Client: The target is the Caenorhabditis "Domain of unknown function DB domain-containing protein".

Target sequence: MNRLAIALVLPLLAMAATPNEKLKQCCATLKDADKECVDRFCDFNAISQANILNFMSTCGERGPTVGQMWDCASLRHNHEQCCINKGVSGECLKYCTAHKGAPSDYLNYAFCTENFNEIRDCFHEHLDKNEPFKKL

Starting minibinder sequence: SNLTPEEREALREKVETREMILAQIAKLLVEKRGLTSSVKYEELTEDNPEGIIQFFEENKEKVPKGTYKWVLQYPESRRLLAQ

Consultant: All the structures and outcomes here are computed predictions, and none has been tested by experiment.

Client: The first step is Q24K+L28I, in the binder's first helix. Gln24 hydrogen-bonds to the backbone of target Ala50 and touches target Leu53, while Leu28 rests against target Leu53, Ser57 and Leu107. Is binding tightened or loosened?

Consultant: Loosened, by the look of the prediction. Lys24 keeps the hydrogen bond, but both positions lose target Leu53. That lost packing may be the cost, though neither mutation can be singled out.

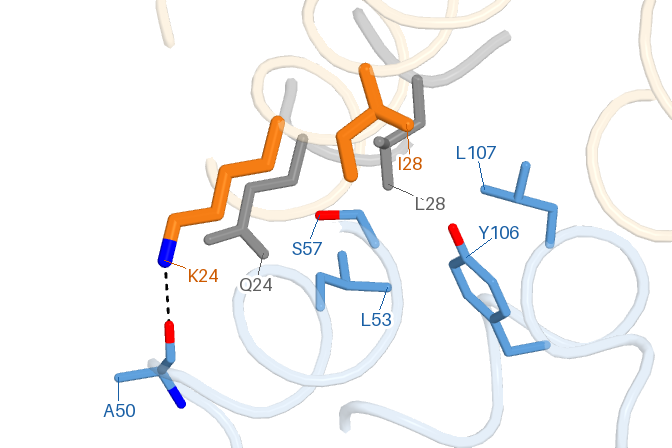
Q24K+L28I near target Ala50, Leu53, Ser57 and Leu107, with old side chains gray, new ones orange and target residues blue. These views use one predicted model apiece and draw its polar contacts as dashes; the text counts only contacts that most of the models share.

Client: Back on the starting design, Leu28 and its helix neighbor Lys32 both touch target Leu107. Does the binder bind better with L28N+K32D?

Consultant: No, it is predicted to bind worse. Asn28 hydrogen-bonds to the backbone of target Leu53, and Asp32 to target Ser57 and Tyr106, but hydrogen bonds elsewhere disappear. Polar groups must shed water to pair up, so the new bonds probably fail to repay the lost hydrophobic packing.

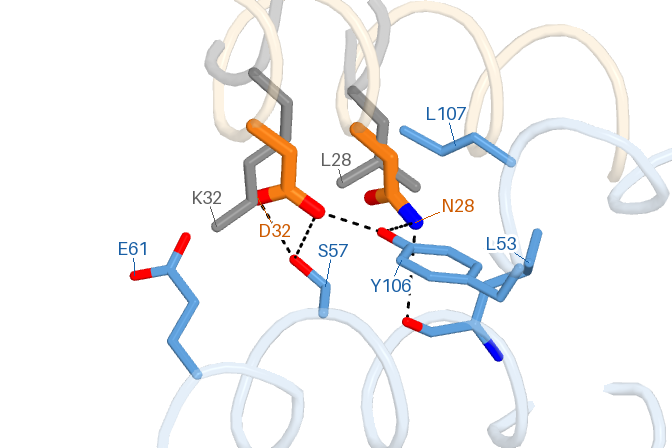
L28N+K32D with target Leu53, Ser57, Tyr106 and Leu107.

Client: Met20, in the binder's first helix, lies against target Ala50. Is binding gained or reduced with M20R?

Consultant: Gained, according to the prediction, so this becomes the current lead. Arg20 has no steady target partner at this stage, while binder Ile25 picks up target Phe111. The benefit may therefore be indirect, through slightly different seating of the helix.

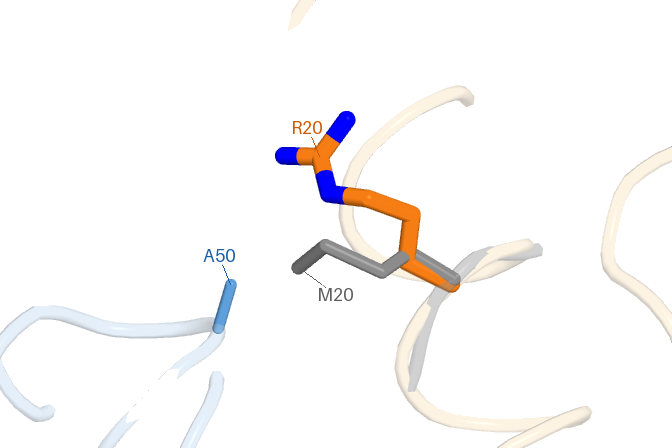
M20R beside target Ala50.

Client: Along that helix in the current lead, Gln24 touches target Leu53, Leu28 touches target Ser57 and Leu107, and Leu29 also meets Leu107. If Q24T+L28E+L29V were made, would binding suffer?

Consultant: Yes, predicted binding would suffer badly. The binder can no longer be placed reliably, so there are no new contacts to interpret. Burying a charged glutamate against a hydrophobic surface is a plausible cause, but the other mutations may contribute.

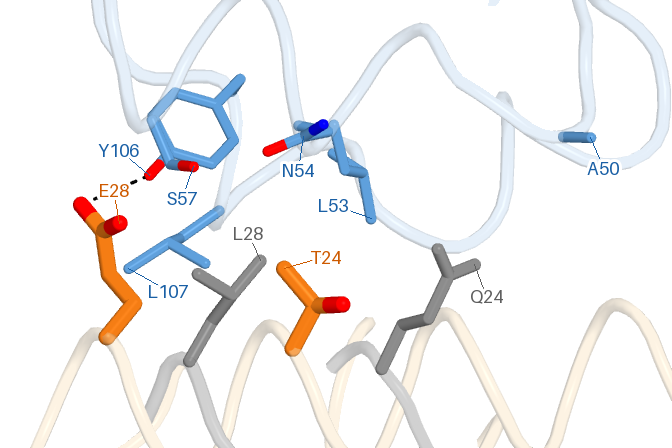
Q24T+L28E with target Ala50, Leu53, Ser57 and Leu107.

Client: Binder Ile25 sits against target Ala110 and Phe111, and Thr67, in the binder's third helix, grazes target Leu107, Asn108 and Phe111. Does I25F+T67W make the binder stickier?

Consultant: No, far less sticky in the model. Phe25 switches to target Leu107, while Trp67 takes over target Ala110 and hydrogen-bonds to the Leu107 backbone. Binder Arg18, Ile21 and Leu28 each lose packing, which suggests that the bulky rings crowd the existing fit.

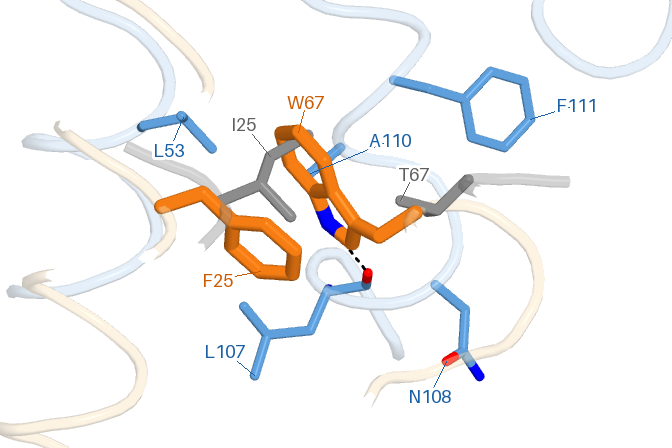
I25F+T67W among target Leu107, Asn108, Ala110 and Phe111.

Client: With T67V alone, replacing that lightly touching threonine, is binding tightened or loosened?

Consultant: Seemingly neither, as modelled, so Thr67 stays. Valine is similar in size and only brushes target Leu107, Ala110 and Phe111. The threonine hydroxyl probably contributes little.

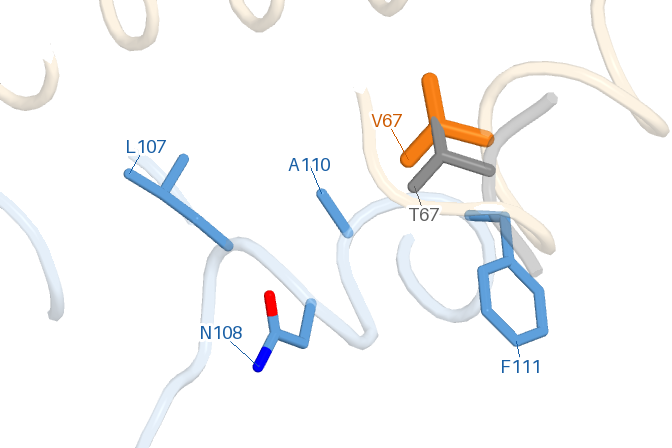
T67V near target Leu107, Asn108, Ala110 and Phe111.

Client: Glu19 and Gln73, in the binder's first and third helices, have no steady contact with the target. Does it bind better with E19K+Q73K?

Consultant: Yes, better in the prediction, and both mutations join the current lead. Neither lysine engages the target steadily, so the contacts don't explain the gain. A more positive overall charge might help, but that is conjecture.

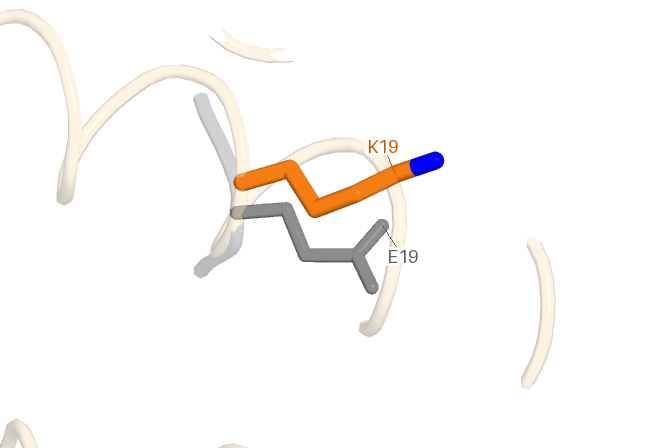
E19K, with no target residue close enough to be drawn.

Client: Lys14, in the binder's first helix, just reaches target Glu114, and Pro64, in a binder loop, leans on target Asn108. Is binding gained or reduced with K14P+P64M?

Consultant: Greatly reduced, the model suggests. Met64 touches target Asn108 and Tyr109, but Pro14 has no steady partner and the binder shifts, losing packing against target Phe111 and Glu114. Proline lacks the backbone NH that a helix needs and may distort this one, though the loop mutation could matter too.

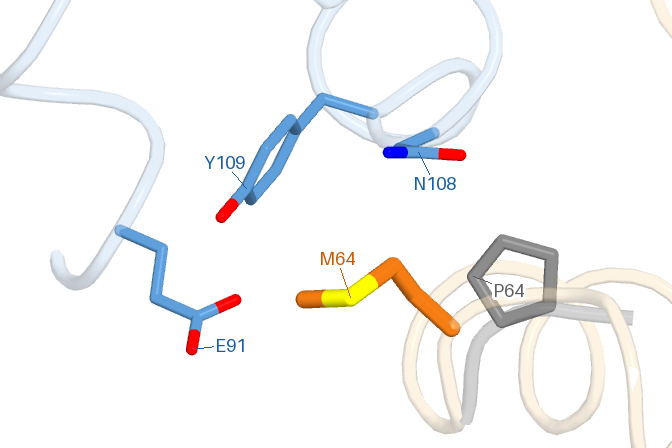
P64M beside target Glu91, Asn108 and Tyr109.

Client: Trp70, in the binder's third helix, lies against target Phe111 and Glu114 and hydrogen-bonds to the latter. Pro75 in the same helix and Tyr41 in a binder loop have no stable target contacts. If Y41F+W70Y+P75L were made, would binding suffer?

Consultant: No, predicted binding would actually improve, and all three are carried forward. Tyr70 keeps the same contacts, offering a ring and a hydrogen-bond donor as tryptophan does. Leu75 may steady the helix, but no new contact explains the gain, and no single mutation can take credit.

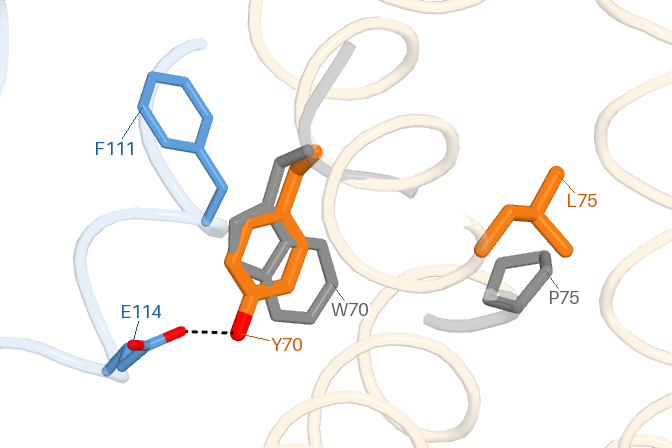
W70Y+P75L with target Phe111 and Glu114.

Client: Binder Leu28 now nestles against target Leu53 and Leu107. Does L28S make the current lead stickier?

Consultant: No, it is expected to be less sticky. Ser28 only skims target Leu107 and no longer reaches Leu53. Since this mutation comes alone, it is the clearest sign that position 28 needs enough hydrophobic bulk to span both target leucines.

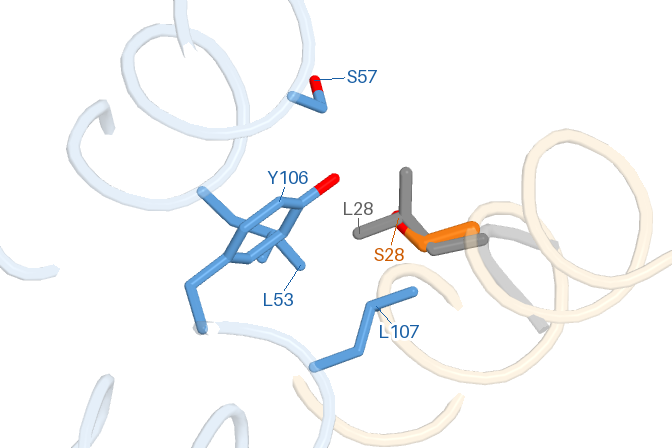
L28S with target Leu53, Ser57, Tyr106 and Leu107.

Client: Binder Leu35 sits in a loop, Ile52 in the second helix and Lys69 in the third, none in lasting contact with the target. With L35I+I52L+K69E, is binding tightened or loosened?

Consultant: Neither, going by the prediction, and the current lead stands. The replacements also stay out of the interface, which probably explains why even a charge reversal is tolerated.

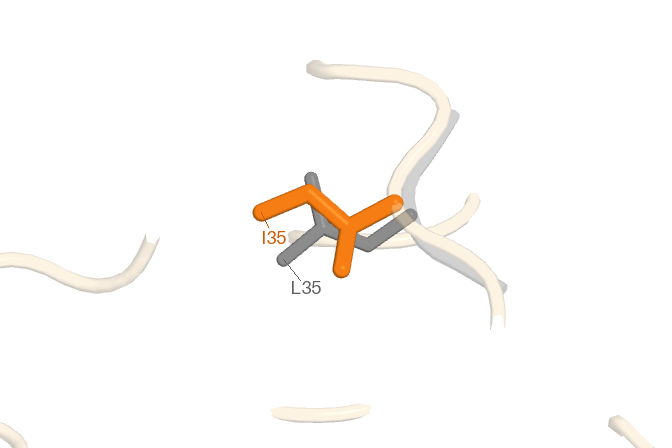
L35I, with no target residue near enough to show.

Client: Thr17, in the binder's first helix, lightly touches target Gln49 and Glu114. Does the binder bind better with T17N?

Consultant: No, about the same in the model, so the mutation is left out. Asn17 hydrogen-bonds to target Gln49, and binder Gln24 regains its bond to the backbone of target Ala50. These bonds may be worth little more than the bonds to water they replace.

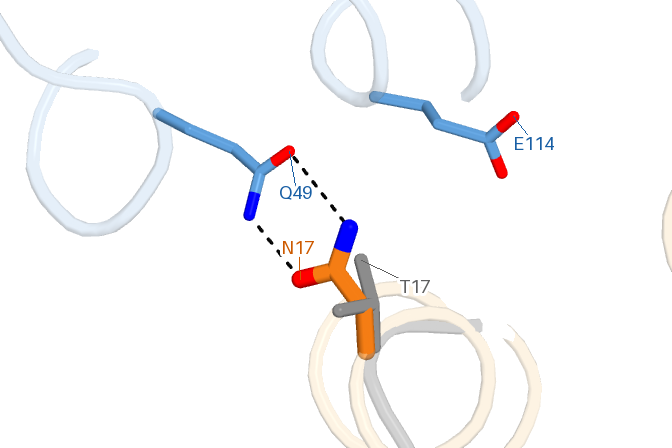
T17N near target Gln49 and Glu114.

Client: Arg18, in the binder's first helix, lies along target Glu114 and forms a salt bridge with it. Arg20 now hydrogen-bonds to target Gln49, and Tyr70 holds target Phe111 and Glu114. Is binding gained or reduced with R18H+R20H+Y70P?

Consultant: Sharply reduced, as computed. His18 makes only a hydrogen bond to target Glu114, His20 grazes target Ala50, and Pro70 keeps only target Phe111. Binder Lys73 forms a salt bridge with Glu114, apparently without compensating. The loss of the original grip on that glutamate and a proline within a helix are both likely costs.

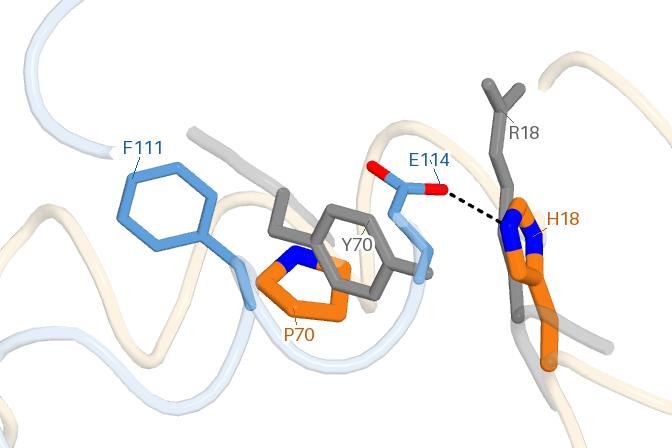
R18H+Y70P with target Phe111 and Glu114.

Client: The next step is R18E+R20K+P64R, replacing those same arginines at target Glu114 and Gln49, plus the loop proline against target Asn108. Would binding suffer?

Consultant: Yes, modelled binding would suffer heavily. Glu18 puts a negative charge beside target Glu114, and Lys20 lets go of target Gln49. Arg64 gains a salt bridge to target Glu91 and a hydrogen bond to target Tyr109, and binder Lys73 again pairs with Glu114. Repulsion at position 18 plausibly outweighs those additions, although this step doesn't isolate it.

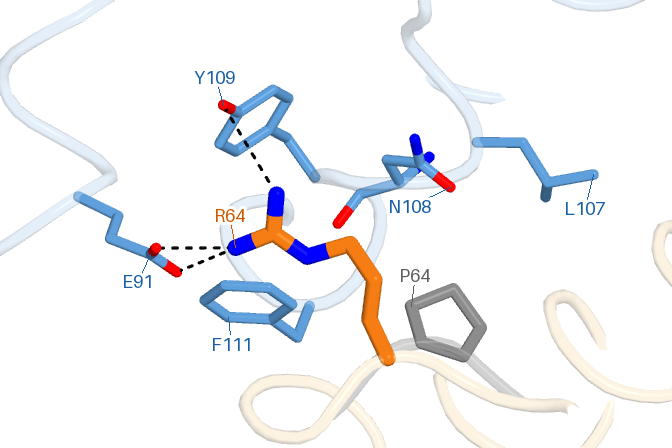
P64R with target Glu91, Asn108 and Tyr109.

Client: Arg33, in the binder's first helix, rests on target Leu107 and hydrogen-bonds to target Asn108, while Tyr70 spans target Phe111 and Glu114. Does R33K+Y70V make the binder stickier?

Consultant: No, less sticky by prediction. Lys33 keeps the charge but has no steady contact, and Val70 touches target Ala110 and Phe111 while losing Glu114. Both replacements probably lack the reach and hydrogen-bonding groups needed to hold the old partners.

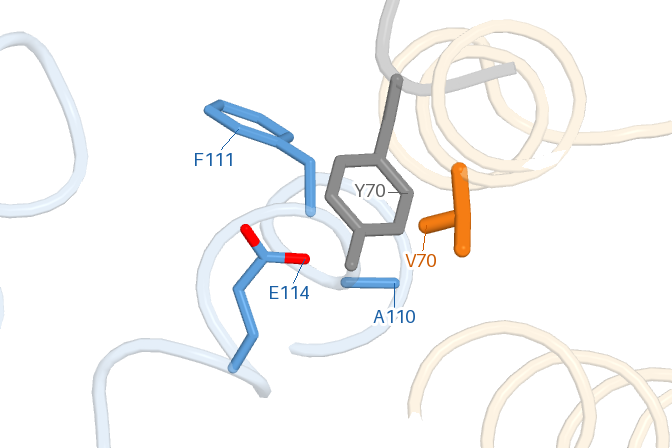
Y70V beside target Ala110, Phe111 and Glu114.

Client: With Y70I alone, removing the tyrosine from target Phe111 and Glu114, is binding tightened or loosened?

Consultant: Loosened a great deal, by the look of the model. Ile70 still meets target Phe111 but neither touches nor bonds to Glu114. Hydrophobicity alone seems insufficient here: tryptophan and tyrosine reach both partners, whereas proline, valine and isoleucine all miss the glutamate.

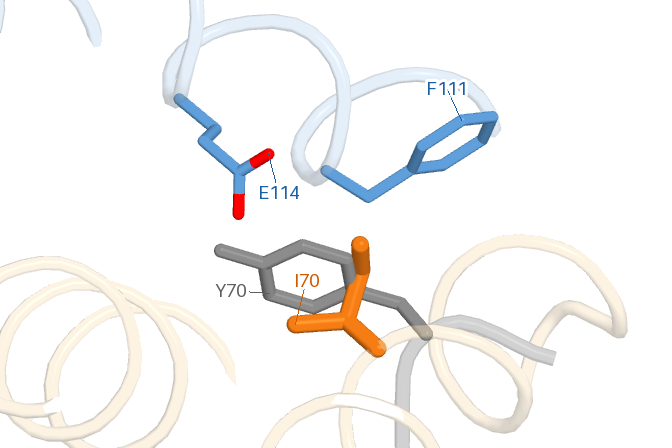
Y70I with target Phe111 and Glu114.

Client: Binder Lys32 and Arg33 both lie against target Leu107. The lysine hydrogen-bonds to the backbone of target Ser57, and the arginine to target Asn108. Does the binder bind better with K32E+R33M?

Consultant: No, the prediction is worse. Glu32 still touches target Leu107 but brings a negative charge near target Glu61. Met33 only brushes Leu107, and both hydrogen bonds are gone. Repulsion and lost contacts probably share the blame.

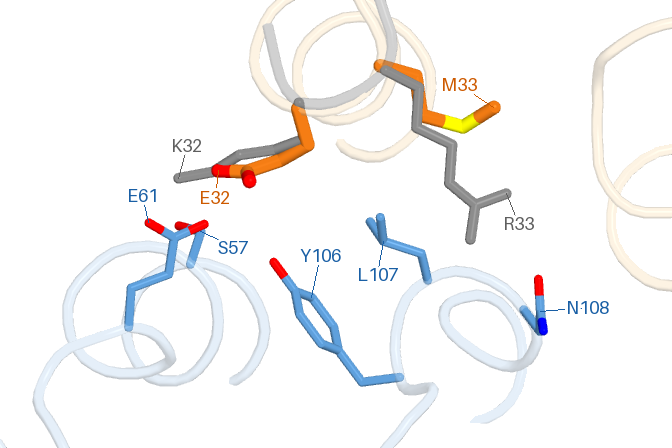
K32E+R33M among target Ser57, Glu61, Leu107 and Asn108.

Client: Which design is best overall?

Consultant: The one carrying E19K+M20R+Y41F+W70Y+Q73K+P75L. It is predicted to bind far better than the starting design, and its interface is modelled with confidence.

Final sequence: SNLTPEEREALREKVETRKRILAQIAKLLVEKRGLTSSVKFEELTEDNPEGIIQFFEENKEKVPKGTYKYVLKYLESRRLLAQ

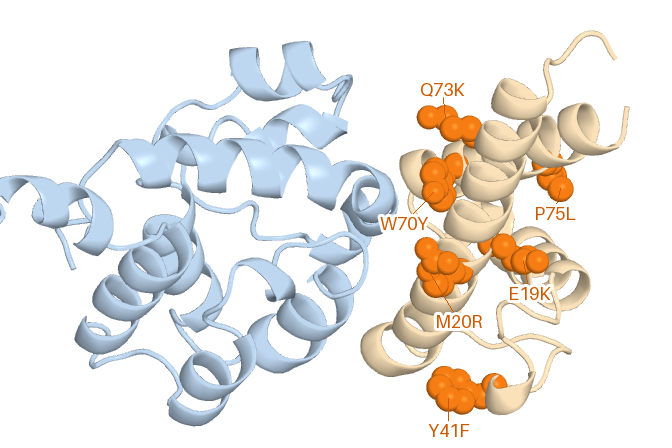
The whole final complex, with the target pale blue, the binder pale orange and the side chains that differ from the start as orange spheres.

Client: What does this target want from a binder?

Consultant: The predictions favor a hydrophobic center flanked by positive and hydrogen-bonding side chains. At that center, binder Leu28 spans target Leu53 and Leu107, and binder Ile25 fits against target Ala110 and Phe111. Binder Ile21, Gln24 and Pro64 add packing against target Glu114, Leu53 and Asn108, respectively.

On one flank, they favor an aromatic hydrogen-bond donor such as tyrosine at binder position 70, reaching target Phe111 and Glu114, with binder Arg18 pairing with that glutamate. On the other, they favor the long, positive binder residues Lys32 and Arg33, which cover target Leu107 while making hydrogen bonds. The evidence for positions 18, 25, 32 and 33 comes only from combined mutations. Arginine at binder position 20 helps on its own, and mutations outside the interface can help too, for reasons the contacts leave unclear.

They argue against small polar or charged residues at binder position 28, aliphatic residues at 70, bulky rings at 25 and 67 together, acids facing target Glu114 or Glu61, and probably new prolines within helices. An added hydrogen bond or salt bridge is no guarantee of better predicted binding, especially when existing packing is lost along the way.